# Substitutions in a nanobody against a GNAT family acetyltransferase

Target, a GNAT family acetyltransferase from Alteromonadales: MKYQFGSGTVSDVLDVLALTPEFENVICADSIGNRLAGRNYLILVARYEAKPVGFKVGYELPDGQFYSWLGGVIPEHRQMKVASQLRLLQESWAIENGFNSIKVKSMNQFPAMLQMLIASGYQICGYENNGSIAESKIEFIKFLQPQ

Starting nanobody (VHH): EVQLVESGGGLVQPGGSLRLSCAASGFDSDEYYVIHWVRRAPGKGEELVARIYSGVDLTYYADSVKGRFTISADISKNTAYLQMNSLRVEDTAVYYCARRPYYDYSRYYDPRFGHWGQGTLVTVSS

The two are predicted to dock like this:
């Protein structure tokens, strides 16, 4: 399958989220726009036949860190290396823009995402208690330069 | 043998336009790479001007050139372009293109890894 990758919009992210059943929370355009406002941010979108099928959104934190905030791929396009390509693009973009690390959080209830992060060189650096074990988030960091 | 050849520089008046080209040859079938345009003005260090990812709609521009310069790539011609509009005297510099792979960037983050062109001079003068 041939995928097109590039920067995208909040609308592209919402289109993918609407087709992604495991997202319980409704995320609206205003919520995303407010989160990104005033920050150096990146919205990456993967498209298949001009339709958004995957995304990855992140923004600048203090002290040279980049935060990978949201990401997802619709089920019919999973295991096609779309998520891996989005991750590599985000990492490359962060390196080229002078960031020294990427931070990301993932819920305990998503073991495939946790496994992918560890396999991709992200290290556990914290735990965010959200009231339940399943909805609590594991905090990860990946250093983009040799330590 | 790999080569990057810049062209399109020259003398132009303030407010004018130039289009720089960076033609690549001798590269193997790298599916994914990033191209930079970097400039060095007399008495100044290097400044990243613009960046584009091959086959990906993802760009970067320095604040000093936003709205005036546009980077693009033609994958079929293995060529990147820098369209420079509304040129100013402070845009006078030697412009270089640089190309590196990005498919596993953590292994290739070393700034010495990659290929650079010879440079093309842009002079903006009345």
């Amino acid at each position: 399958m041939k995928y097109q990758f590039g920067s995208g919009t909040v609308s592209d992210v919402l289109d993918v989220l609407a087709l992604t059943p495991e997202f319980e929370n409704v995320i609206c355009a205003d919520s995303i726009g407010n989160r990104l406002a005033g920050r150096n941010y990146l919205i990456l979108v993967a498209r298949y036949e001009a339709k958004p099928v995957g995304f990855k959104v992140g923004y600048e934190l203090p002290d040279g860190q980049f935060y990978s905030w949201l990401g997802g791929v619709i089920p019919e396009h999973r295991q096609m290396k779309v998520a891996s390509q989005l991750r590599l693009l985000q990492e490359s973009w962060a390196i080229e823009n002078g960031f020294n690390s990427i931070k990301v959080k993932s819920m305990n209830q998503f073991p495939a995402m946790l496994q992918m992060l560890i396999a991709s060189g992200y290290q556990i650096c914290g735990y965010e208690n959200n009231g339940s074990i399943a909805e609590s988030k594991i905090e990860f960091i990946k250093f983009l330069q040799p330590q | 043998e790999v080569q990057l050849v810049e062209s399109g520089g020259g003398l132009v008046q303030p407010g004018g336009s130039l289009r720089l080209s960076c033609a690549a040859s001798g590269f193997d079938s790298d599916e994914y790479y990033v191209i930079h345009w970097v400039r060095r003005a007399p008495g100044k260090g290097e400044e990243l001007v613009a960046r584009i990812y091959s086959g990906v709609d993802l760009t970067y521009y320095a604040d000093s050139v936003k709205g005036r310069f546009t980077i693009s790539a033609d994958i079929s011609k293995n060529t990147a372009y820098l369209q420079m509009n509304s040129l100013r005297v402070e845009d006078t510099a030697v412009y270089y293109c640089a190309r590196r792979p990005y498919y596993d960037y953590s292994r290739y983050y070393d700034p010495r890894f990659g290929h650079w062109g010879q440079g093309t001079l842009v002079t903006v003068s009345s």

The site centers on the target helix running from Q85 to N97. It also takes in strand residues F5 to S7, L42 and L44, and the stretches around S120 and K142. Numbering is sequential along each chain rather than by an antibody scheme.

All structures and outcomes here are computed, not measured. Each trial makes substitutions in the template, meaning the best design so far.

## CDR2 and CDR3 across the target helix

Trial 1 is V56Y/R100Y. Binder V56 rests against target F5 and L89, and binder R100 forms a salt bridge with target E96. Relative to the template, the variant is predicted to reduce binding greatly, so it is dropped. No reliable pose emerges. Tyrosine may crowd the valine's hydrophobic spot, and losing arginine removes a charge partner for E96, but the two effects cannot be separated.

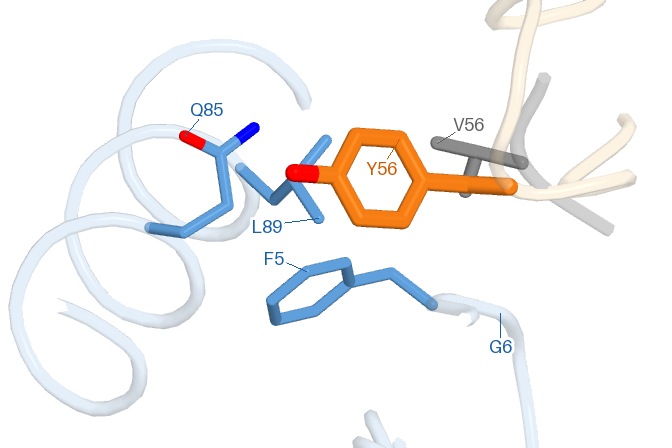
V56Y laid onto the template's pose near target F5 and L89, with the old side chain gray, the new one orange and target residues blue. Each close-up shows one of several predicted models, with close polar atoms joined by dashes; the discussion ignores those that don't recur across predictions.

Trial 2 is Y53M/S106P. Binder Y53 lies against target S92 and hydrogen-bonds to it and to the backbone of S92 and W93, while binder S106 has no steady contact. The pair is expected to weaken the complex, and the template stays. The variant cannot be placed with confidence. Methionine lacks tyrosine's ring and hydroxyl, and proline may distort CDR3, so either could be responsible.

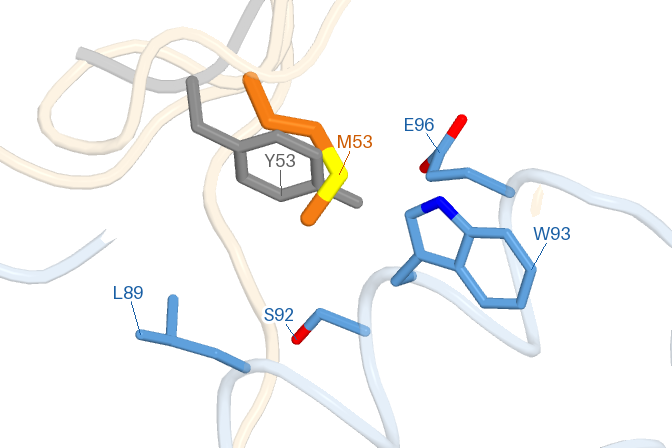
Y53M beside target L89, S92, W93 and E96.

Trial 3 is Y108E, at a CDR3 position without a consistent target contact. The predicted effect on binding is a large reduction, and Y108 stays. The pose is uncertain, and no lost contact explains the result. The ring may support the loop's shape, or a new negative charge may be unwelcome.

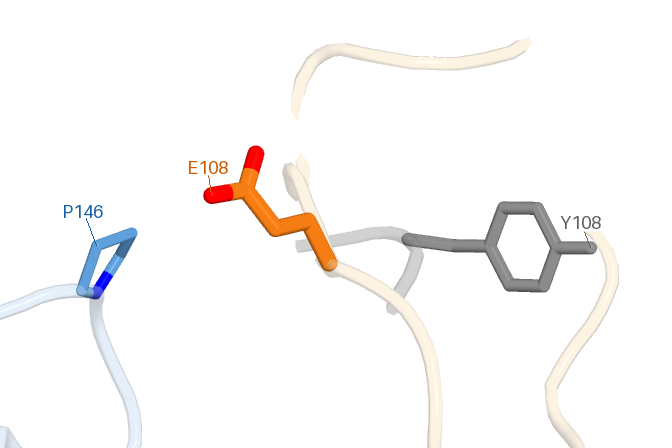
Y108E laid onto the template's pose near target P146.

Trial 4 is Y109L, replacing a ring that leans on target I95. The computed verdict is reduced binding, so leucine is not adopted. There is no dependable pose to inspect. Leucine is also hydrophobic, which suggests that tyrosine's reach or flat shape matters here.

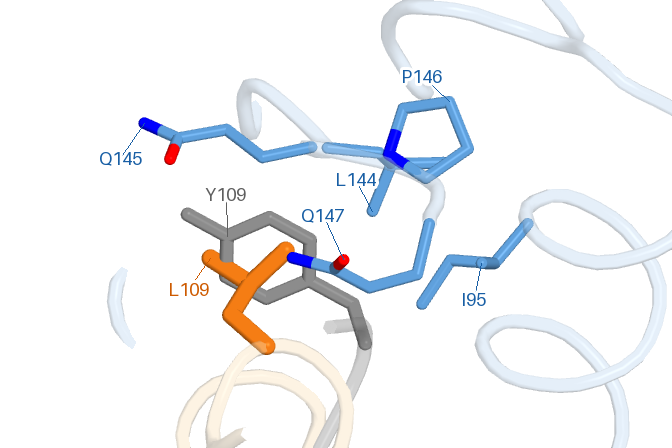
Y109L with target I95 and L144 to Q147.

Trial 5 is Y102P. Binder Y102 hydrogen-bonds to target Q85 and covers target L89 and S92. The change is modelled as strongly destabilizing for binding and is discarded. No clear pose remains. Proline probably cannot cover the helix as the aromatic ring does, and it also constrains the loop's backbone.

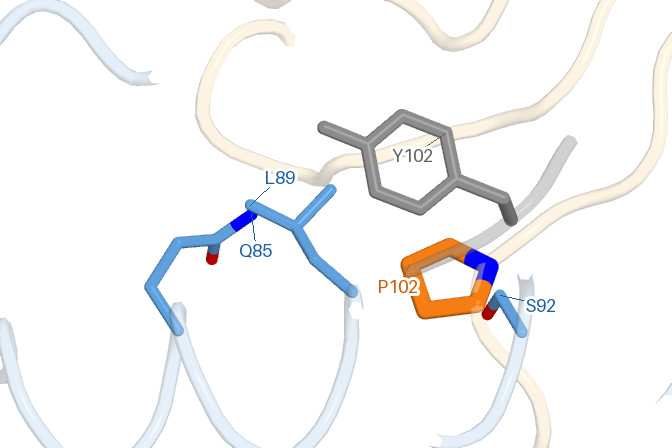
Y102P facing target Q85, L89 and S92.

## CDR1 and the contacts around target Q85 to S92

Trial 6 is Y32L in CDR1, where the tyrosine makes no lasting contact with the target. The variant is predicted to bind less well than the template, which is retained. Its placement is unresolved, and the contacts offer no explanation. An indirect effect on neighboring loops is possible.

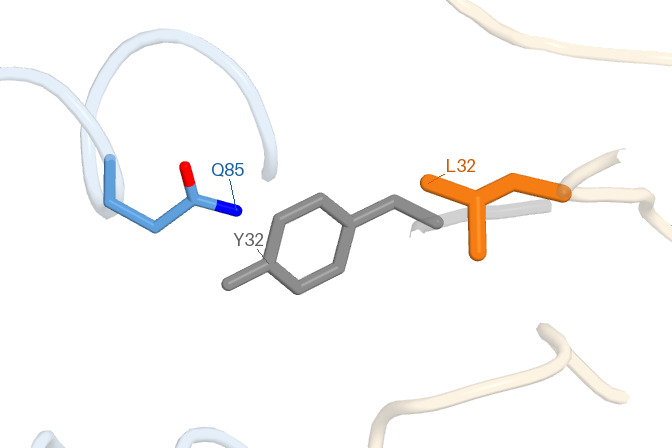
Y32L near target Q85.

Trial 7 is Y102F/Y105W. Binder Y102 touches target Q85, L89 and S92, while binder Y105 sits against target S92 and I95 and hydrogen-bonds to E96. The pair is expected to weaken the complex greatly, and both tyrosines stay. No trustworthy pose results. Two hydroxyls disappear and position 105 grows bulkier, so lost hydrogen bonds and crowding are both plausible.

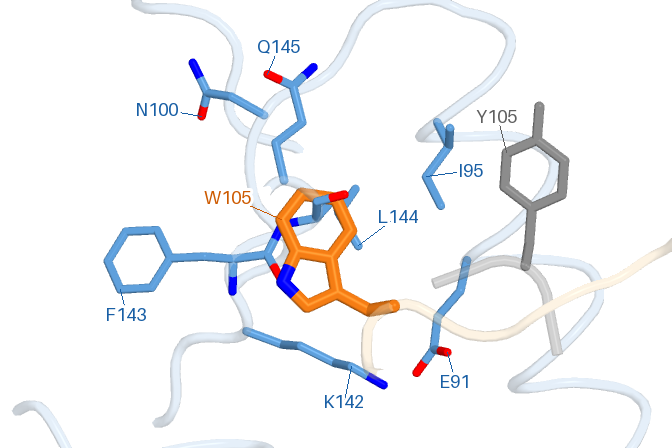
Y105W laid onto the template's pose among target residues including E91, I95 and K142.

Trial 8 is V56S, at the valine that meets target F5 and L89. Judged against the template, the computed effect is a large reduction in binding, and V56 is kept. The pose is again uncertain. Small, polar serine probably serves these hydrophobic neighbors poorly. A preference for a compact nonpolar side chain would also fit trial 1.

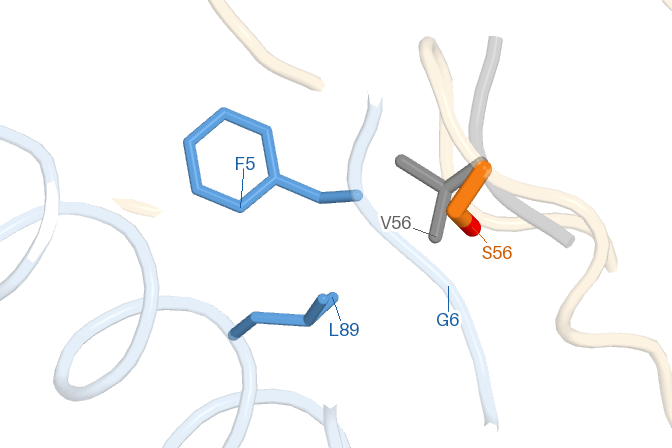
V56S next to target F5, G6 and L89.

Trial 9 is Y53N, changing only the tyrosine that bonds to target S92 and W93. The predicted verdict is sharply reduced binding, and the template stands. No convincing pose is found. Asparagine can form hydrogen bonds but is much shorter. Together with the methionine variant, this suggests that the position needs a large ring that reaches the helix.

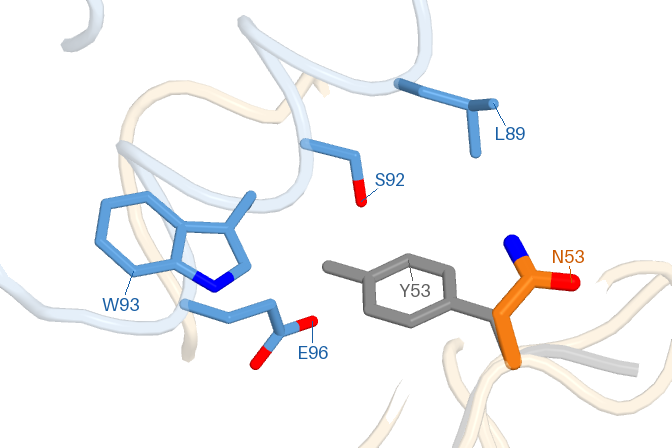
Y53N laid onto the template's pose by target L89, S92, W93 and E96.

Trial 10 is Y32H, again at the CDR1 tyrosine with no steady target partner. The change is modelled as stabilizing for binding, and H32 enters the template. The histidine only grazes target Q85, while binder Y102 gains packing against target L88. Since leucine fared worse here, a flat, polar ring may matter, with the smaller histidine perhaps letting CDR3 settle onto the helix.

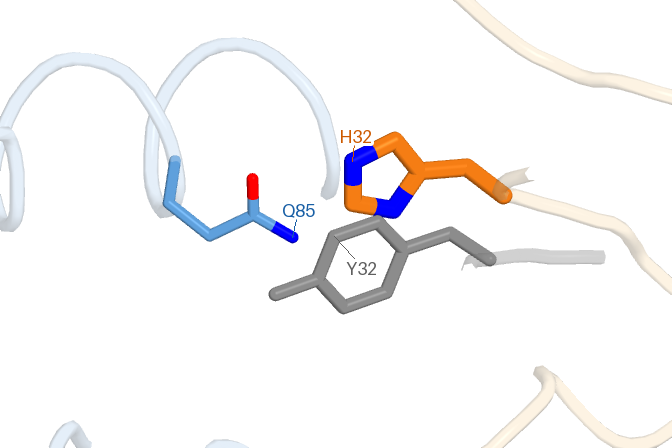
Y32H near target Q85.

## CDR2, CDR3 and the helix's charged residues

Trial 11 is D104E. In the template, binder D104 forms a salt bridge with target R87 but also lies near the like-charged target E91. The variant is predicted to do essentially nothing to binding, and D104 stays. E104 has neither interaction and merely brushes target L88. Losing an attraction and a repulsion together may roughly cancel.

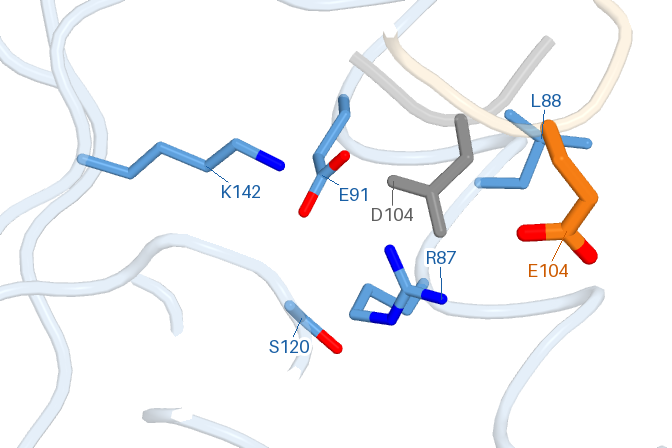
D104E with target R87, L88, E91, S120 and K142.

Trial 12 is R51K/Y102T. Binder R51 lies against target E96 and hydrogen-bonds to its backbone and to target N97. Binder Y102 now covers target L88, L89 and S92. The pair is expected to weaken the complex severely and is not carried forward. The variant has no reliable pose. Lysine offers fewer hydrogen-bonding options than arginine, and threonine much less surface than tyrosine, so both may contribute.

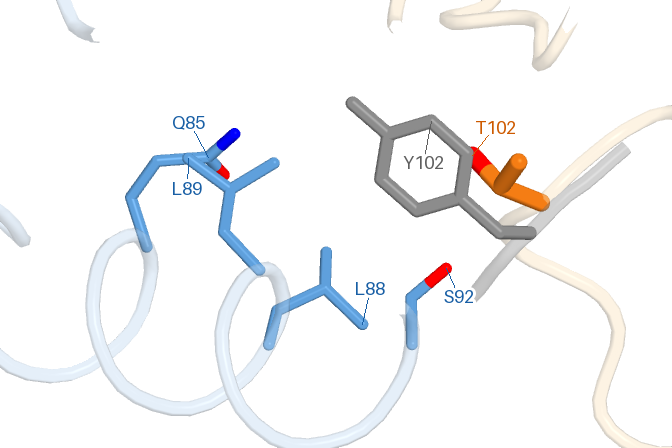
Y102T laid onto the template's pose against target Q85, L88, L89 and S92.

Trial 13 is Y53W/D110Y. Binder Y53 rests on target L89 and S92 and retains its hydrogen bonds to S92 and W93, while binder D110 has no stable contact. The predicted effect on binding is an improvement, and both substitutions join the template. W53 hydrogen-bonds to target S92 and spreads over S92, W93 and E96. Y110 meets target I95, while binder R51 loses its bond to target N97. Tryptophan preserves the combination of ring and hydrogen-bond donor that methionine and asparagine lack, but the gain could come from either substitution.

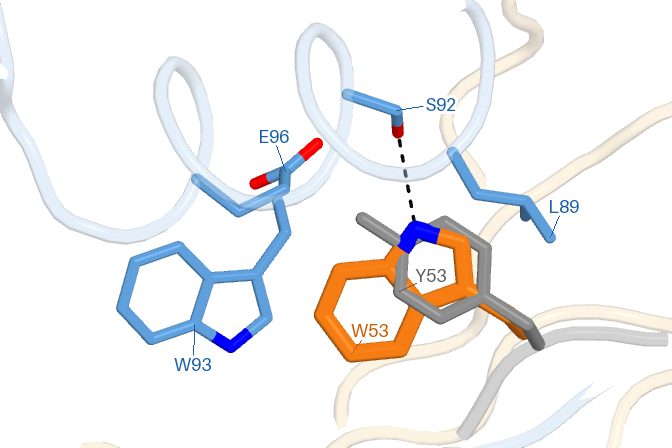
Y53W beside target L89, S92, W93 and E96.

Trial 14 is G114Y, at a CDR3 glycine that makes no regular contact with the target. The computed verdict is greatly improved binding, and Y114 is carried forward. It hydrogen-bonds to target E96. Elsewhere, binder Y105 regains packing against target I95, and binder S106 meets target S120. Tyrosine probably helps by reaching a carboxylate that glycine cannot, and it may also steady the loop.

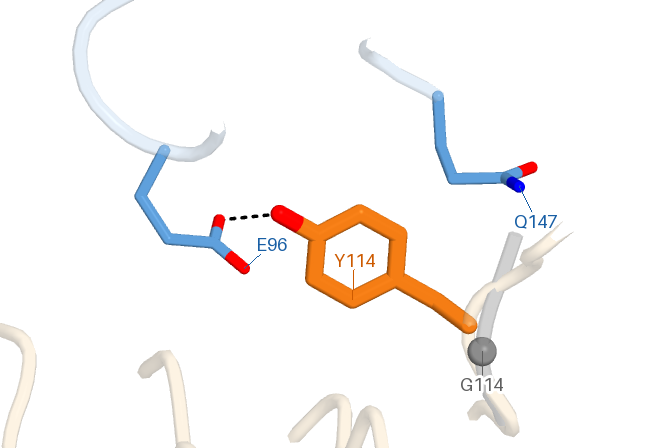
G114Y with target E96 and Q147.

Trial 15 repeats Y108E on the current template, where Y108 still lacks a steady contact. The change is modelled as destabilizing for binding and is dropped. E108 finds no stable partner either, but the pose shifts. Binder R51 gains a salt bridge to target E96, binder Y103 meets target L88, and binder Y105 hydrogen-bonds to target Q85. Meanwhile, binder Y102 leaves L88, and binder D104 moves away from target R87 and E91. With trial 3, this suggests that Y108 helps position CDR3 indirectly.

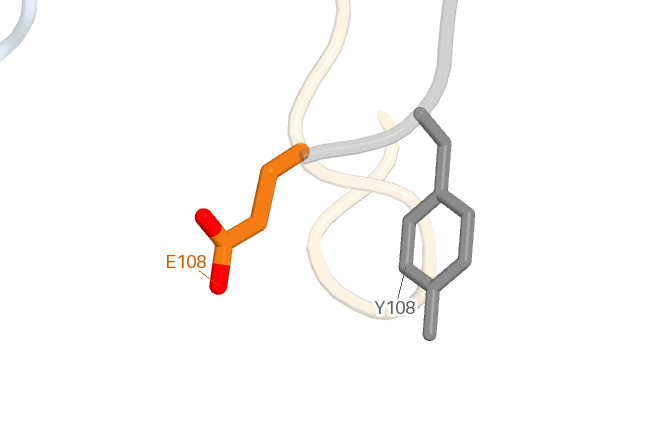
Y108E with the template laid onto the variant's pose and no target residue close enough to be drawn.

## The whole interface

The best design carries Y32H/Y53W/D110Y/G114Y. It is predicted to bind far better than the starting nanobody, and its interface is modelled with confidence.

Final sequence: EVQLVESGGGLVQPGGSLRLSCAASGFDSDEHYVIHWVRRAPGKGEELVARIWSGVDLTYYADSVKGRFTISADISKNTAYLQMNSLRVEDTAVYYCARRPYYDYSRYYYPRFYHWGQGTLVTVSS

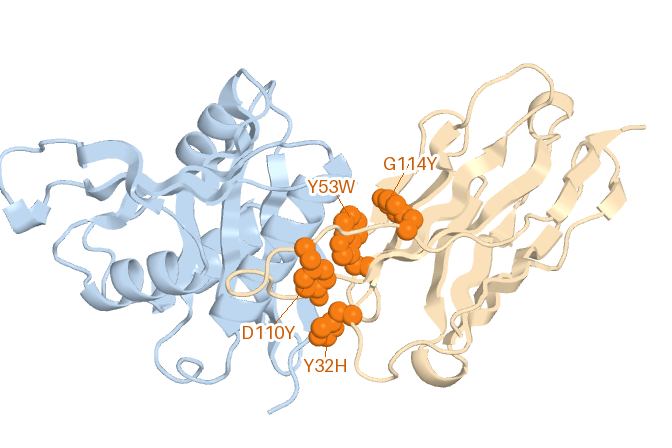
The final complex, with the target pale blue, the binder pale orange and the side chains that differ from the start as orange spheres.

The predictions favor surrounding target E96 with polar partners: a salt bridge from binder R100, hydrogen bonds from binder H36 and Y114, and a bond to its backbone from binder R51. Along the rest of the helix they favor aromatic side chains, with binder W53 on target S92 and W93, Y102 on target L88, L89 and S92, and Y105 between target I95 and K142.

Beside the helix, they favor compact, hydrophobic V56 against target F5 and L89. Binder D57 pairs backbone to backbone with target F5 and S7, and binder L58 rests on target L44 and W93, though neither is varied. At the rim, histidine is preferred at binder position 32, and either acidic residue is tolerated at 104. Binder Y110 has no steady contact in the final complex, so its own contribution is uncertain.

The predictions disfavor small polar side chains at binder positions 53 and 56, proline at 102, leucine at 32 or 109, and glutamate at 108, even though that position makes no steady contact with the target.